Shaping a nanobody against a HicB-like antitoxin

The binder covers a surface of strands, loops and helix on a HicB-like antitoxin domain-containing protein from Pseudomonadota, where nonpolar and aromatic patches lie among acidic side chains. None of these binders has been made or tested; structures and binding effects alike are computed.

Target: MIYPIVIETGSETRAFSVIVPDLPGCFSAGDTFDESVNCAAEAITSWIEEAIENGQNVPFPSSLDQLRAGSEWIGPDWIWGFVAVNPALFDESVERIKITLPRRILARLDRRARKENETRSGMIAKLALTV

Starting nanobody: QVQLQESGGGLVQPGGSLRLSCAASGSISRHNMMGWYRQTPGNQRELVATITSRGLKYYADSLKGRFTISRENAENTVYLQMNSLKPEDTAIYYCKYQESLSRSGLSKYWGQGTQVTVSS

Numbering runs sequentially along each chain, without an antibody scheme. Target residues are marked as such; all others are the binder's. Each variant is compared with the parent, the best design so far.

1. Is binding diminished in the R103P variant? Prediction: no, it is about the same. In CDR3, R103 only grazes target V131, and proline makes no steady contact, so there seems little to lose.

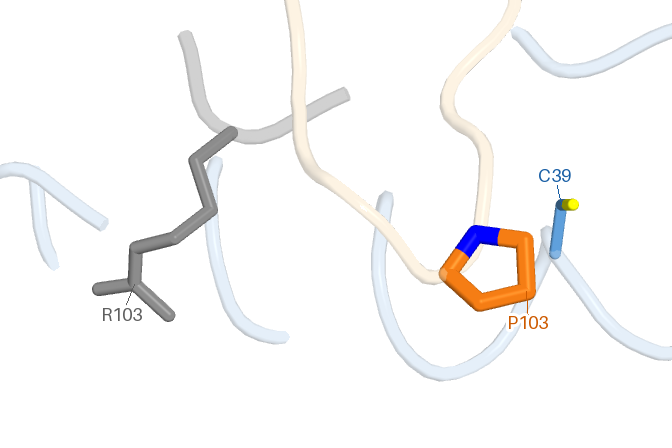
R103P near target C39, with the old binder overlaid on the new pose, the old side chain gray, the new orange and target residues blue. The close-ups each come from a single predicted structure, whose polar contacts are dashed; the text goes by what most predictions agree on, which may be fewer bonds.

2. Does S104D make the binder stick better? Prediction: no, binding stays roughly where it was. Neither side chain at this CDR3 position steadily touches the target, leaving the added charge without a partner.

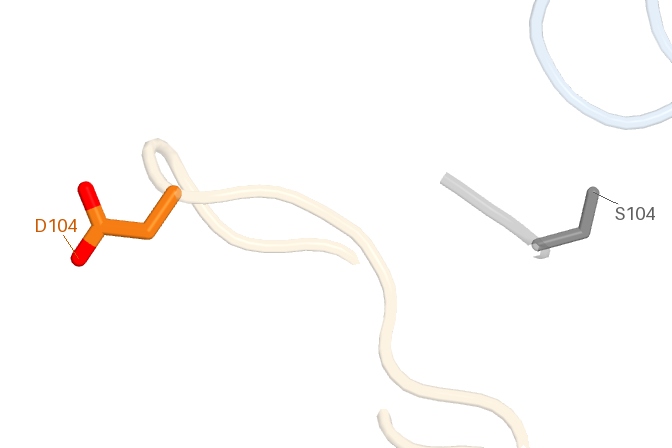
S104D, with the old binder overlaid on the new pose and no target residue near enough to draw.

3. Would H31K, S53R and S100R together compromise the hold? Prediction: unlikely; it probably tightens. In CDR1, K31 replaces a hydrogen bond to target D31 with a salt bridge and packs more widely. In CDR3, R100 gives up a hydrogen bond to the target A29 backbone but pairs with target E42. CDR2 position 53 still has no steady contact. Positive charge plausibly suits these acidic patches, though this variant cannot apportion credit. It becomes the parent.

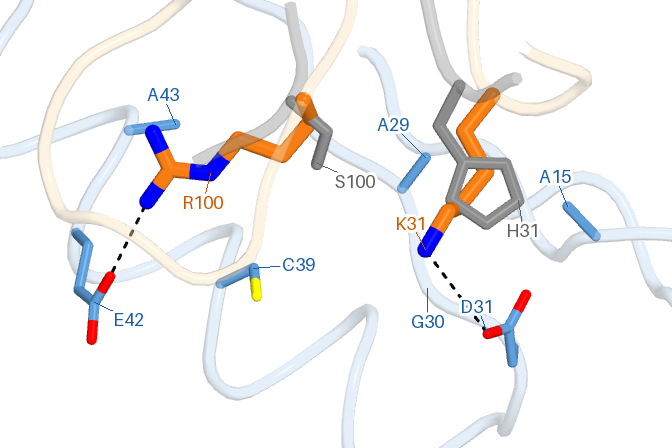
H31K and S100R beside target A29, D31, C39 and E42.

4. What is the expected outcome of K57R? Prediction: probably improved binding. Both side chains at this CDR2 position merely brush target I19 and W73, so the contacts do not explain the gain. R57 is carried forward.

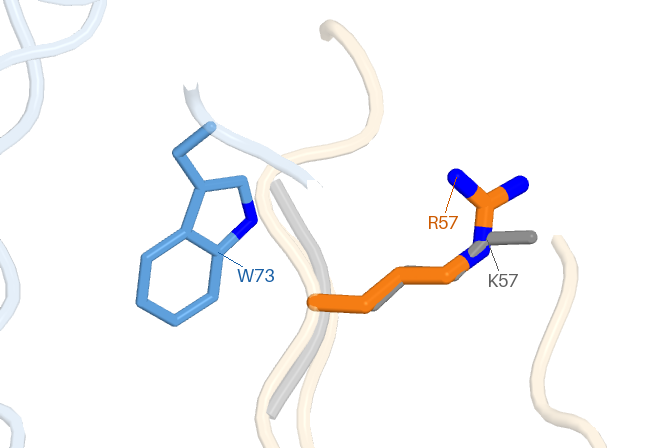
K57R beside target W73.

5. Would you expect L106Y to loosen the hold? Prediction: no, it is essentially unchanged. CDR3's leucine rests on target F27. Tyrosine instead packs against target S28 and A43 and hydrogen-bonds to target S28 and the C39 backbone, apparently an even trade.

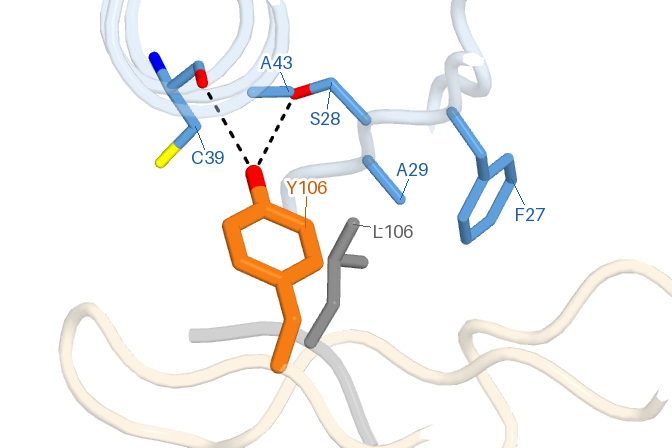
L106Y among target F27, S28, C39 and A43.

6. Is binding diminished in the L56G variant? Prediction: no, it holds about steady. In CDR2, L56 nestles against target V6, E8, I19, W73 and W78; glycine offers only a backbone hydrogen bond to target E8. A new salt bridge from K31 to target E35 may help offset the lost packing.

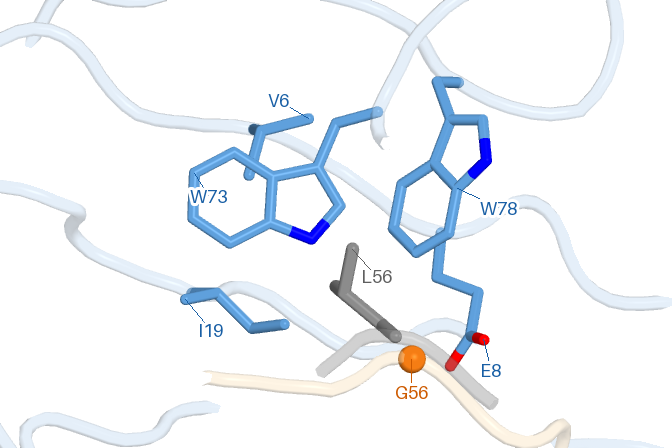
L56G among target V6, E8, I19, W73 and W78.

7. Does M33F make the binder stick better? Prediction: no, it makes binding far worse. CDR1's M33 lies against target G25 and F27. The variant has no reliable pose, so its contacts are unknown, but a rigid ring may not fit where flexible methionine does.

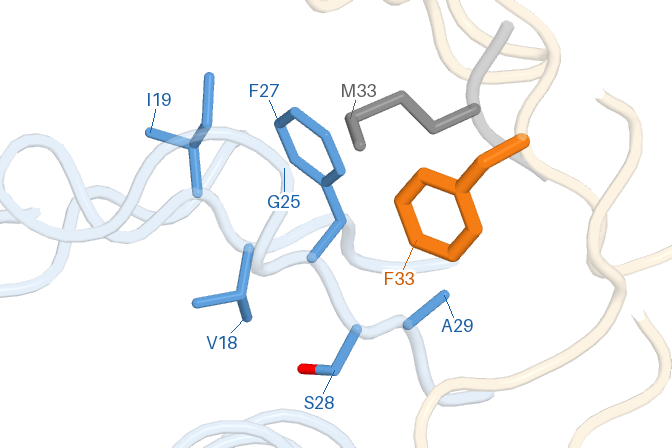
M33F near target G25 and F27.

8. Would M33W, R53F and R100S together compromise the hold? Prediction: yes, likely severely. W33 meets target F27 and S28 but leaves target G25. F53 has no steady contact, and S100 regains the hydrogen bond to the target A29 backbone. Given M33F, bulk at 33 is a suspect, though not isolated here.

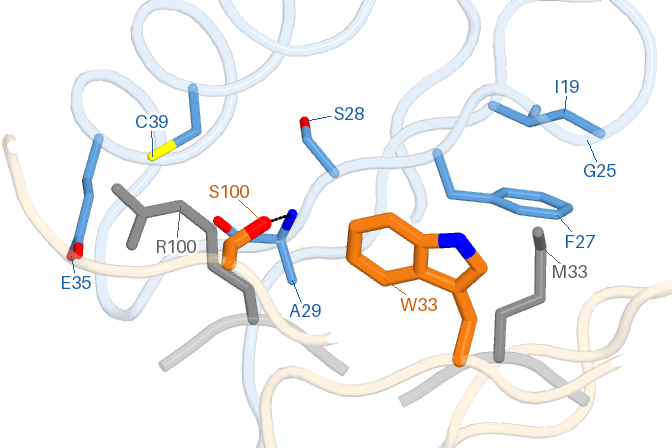
M33W and R100S near target G25, F27, A29 and C39.

9. What is the expected outcome of R53F, Y58T and K108R together? Prediction: probably greatly diminished binding. CDR2's Y58 packs against target P21 and P24 and hydrogen-bonds to the target P21 backbone; the shorter threonine does neither. F53 finds no steady partner, while CDR3's R108 preserves the salt bridge to target E50. Losing tyrosine is a plausible cause, but the substitutions are not separated.

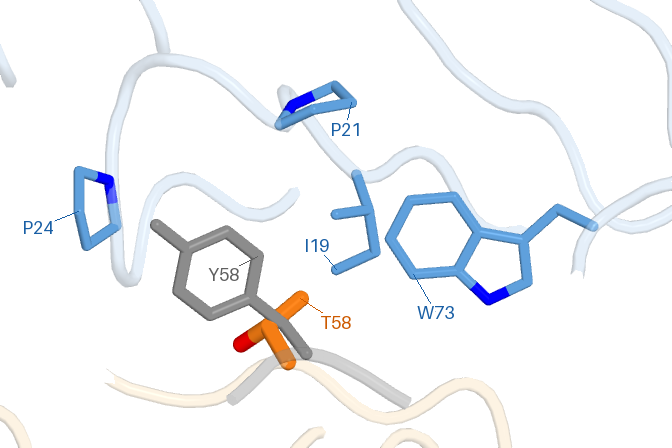
Y58T near target I19, P21, P24 and W73.

10. Would you expect K31H to loosen the hold? Prediction: yes, greatly. Histidine keeps the packing against target A15, A29 and G30, but the salt bridge to target D31 reverts to a hydrogen bond. Because histidine is mostly uncharged, this lone reversal suggests that lysine's charge matters.

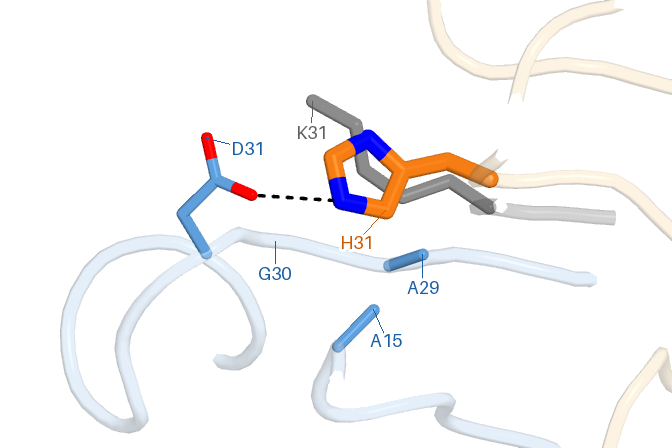
K31H beside target A15, A29, G30 and D31.

11. Is binding diminished in the R100Y variant? Prediction: no, it is about the same. In this parent, R100 touches target A29 and C39 without its earlier salt bridge. Tyrosine keeps both contacts, adds target S28 and hydrogen-bonds to the target C39 backbone. Charge seems dispensable here.

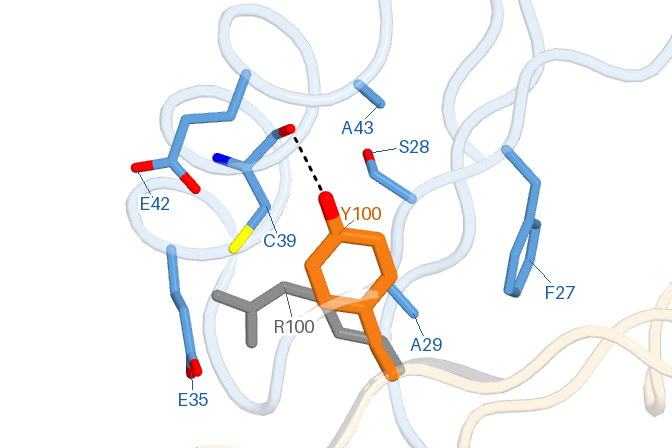
R100Y near target S28, A29, C39 and E42.

12. Do R53N, L56I and R100Y together make the binder stick better? Prediction: no, they make binding worse. N53 loses arginine's faint touch on target E8, I56 leaves target V6 and I19, and Y100 meets only target C39. Since R100Y and L56G are each tolerated alone, R53N or the combination may be responsible.

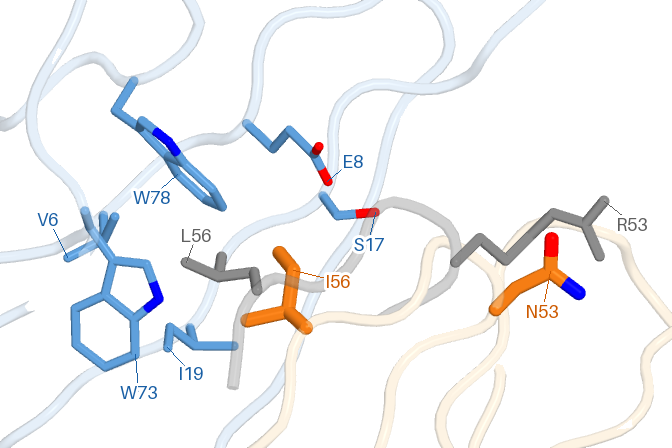
L56I and R53N near target V6, E8, I19, W73 and W78.

13. Would R53W, R54V and Y58F together compromise the hold? Prediction: yes, likely severely. W53 has no steady contact. In CDR2, V54 still touches target E8 but loses arginine's hydrogen bonds to target E8 and T9 and its salt bridge to target D77. F58 stays on target P21 and P24 but lacks the hydrogen-bonding hydroxyl. Any of these could contribute.

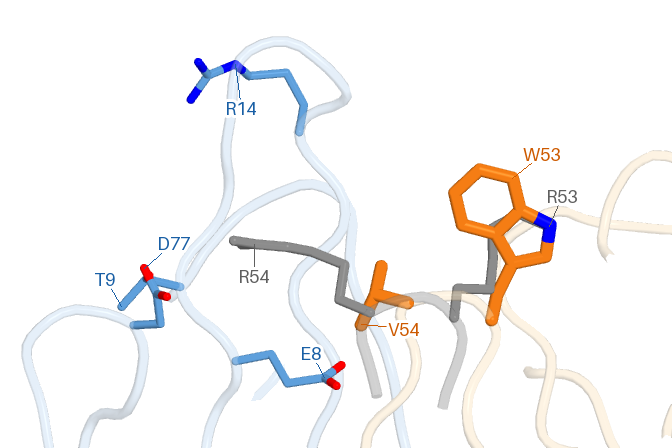
R54V and R53W near target E8, T9, R14 and D77.

14. What is the expected outcome of Y58F, Q98E and R100H together? Prediction: probably greatly diminished binding. F58 again loses the hydrogen bond to the target P21 backbone, and CDR3's E98 loses glutamine's to the target G25 backbone. H100 keeps arginine's packing. Neither phenylalanine nor charged glutamate can donate a side-chain hydrogen bond, which may explain the decline.

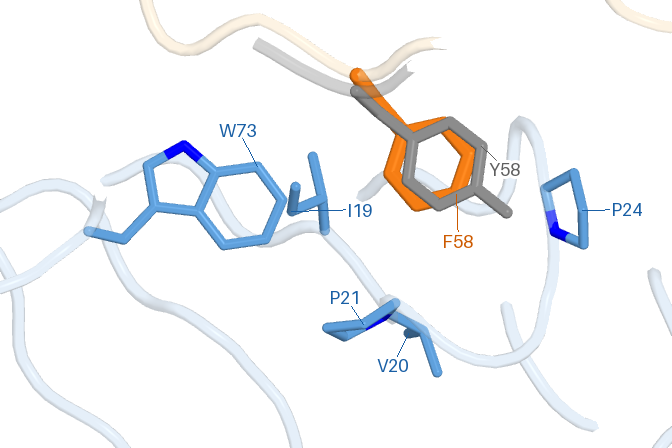
Y58F beside target I19, P21, P24 and W73.

15. Would you expect R54G to loosen the hold? Prediction: no, it tightens it. R54 bonds with target T9 and D77 but sits near the positive target R14. Glycine removes attraction and repulsion alike, and the backbones of G55 and L56 join position 54 in hydrogen bonding to target E8. Valine also removes the charge, in a variant that fares poorly, so glycine's flexibility may matter too. This becomes the parent.

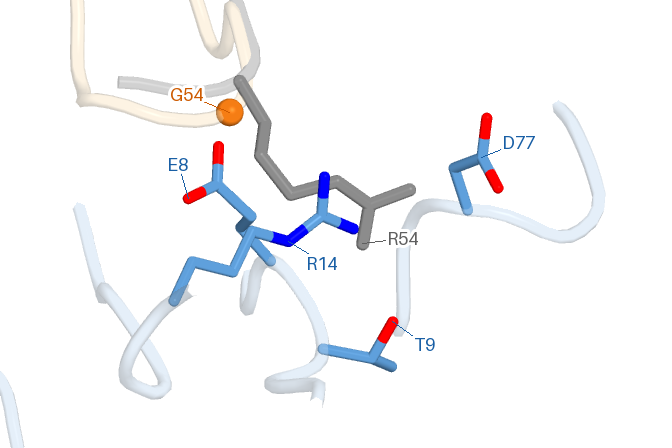
R54G near target E8, T9, R14 and D77.

16. Is binding diminished by L106Y in this parent? Prediction: no, it stays about level. Leucine now only skims target F27, and tyrosine rests on target A43 instead, again without evident advantage.

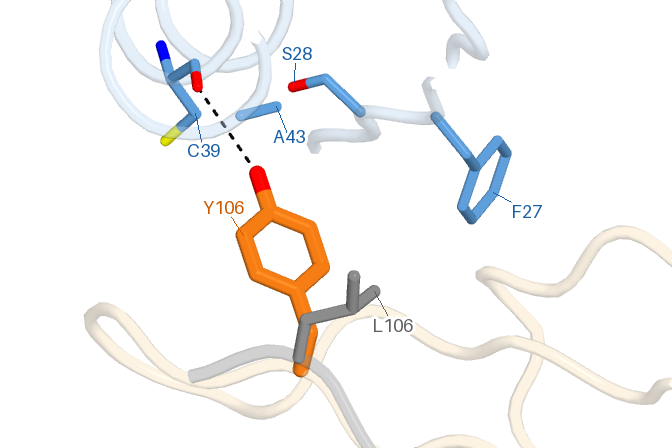
L106Y near target F27, S28, C39 and A43.

17. Do R30I, M33V and L106Y together make the binder stick better? Prediction: no, binding stays roughly where it was. CDR1's I30 packs against target R14, which arginine only grazes. V33 keeps target F27 but leaves G25, while Y106 packs on target F27 and S28 and bonds to the F27 backbone. These gains may offset hydrogen bonds lost from G55, L56 and Q98.

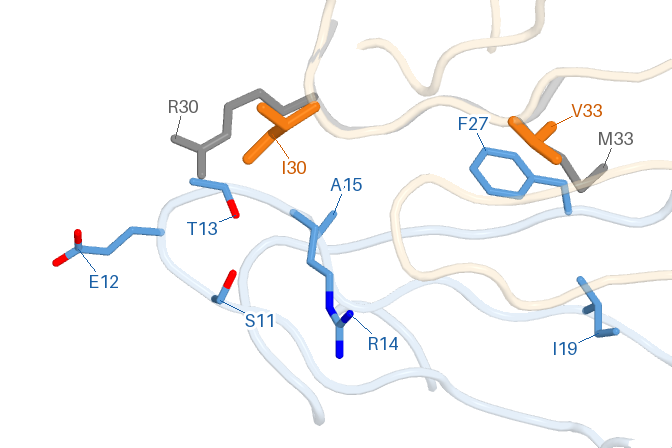
R30I and M33V near target R14, A15, I19 and F27.

The best design overall is variant 15, carrying H31K, S53R, R54G, K57R and S100R. It is predicted to bind far better than the start, with a confidently modelled interface.

Final nanobody: QVQLQESGGGLVQPGGSLRLSCAASGSISRKNMMGWYRQTPGNQRELVATITRGGLRYYADSLKGRFTISRENAENTVYLQMNSLKPEDTAIYYCKYQERLSRSGLSKYWGQGTQVTVSS

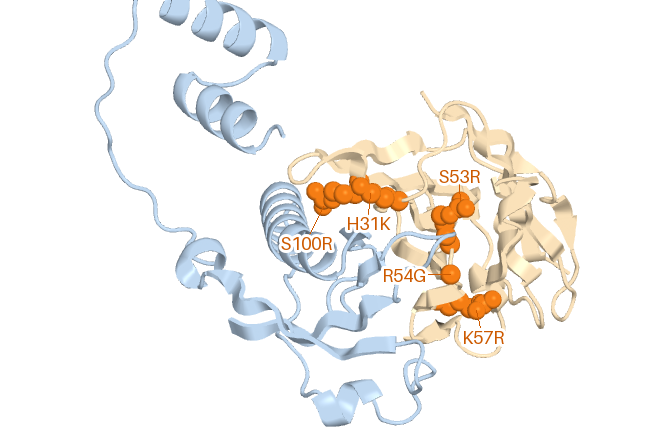
The final complex, with the target pale blue, the binder pale orange and side chains that differ from the start as orange spheres.

For this target, the predictions favor lysine at 31, facing target D31 and E35, and glycine at 54, where the CDR2 backbone meets target E8. Arginine is preferred to lysine at 57, for unclear reasons. Against target G25 and F27, they favor methionine at 33, with valine tolerated in one combination. Y58 on target P21 and P24 and R53 look worth keeping, although every unfavorable replacement of either comes with other substitutions.

L56, Q98, the K108 salt bridge to target E50, and framework Q44 and L47 on target Q56 and P24 also support the modelled interface, though L56 appears dispensable in an earlier parent. Positions 100, 103, 104 and 106 offer some freedom. The predictions argue against histidine at 31 and aromatic rings at 33, and more tentatively against removing the hydroxyl at 58.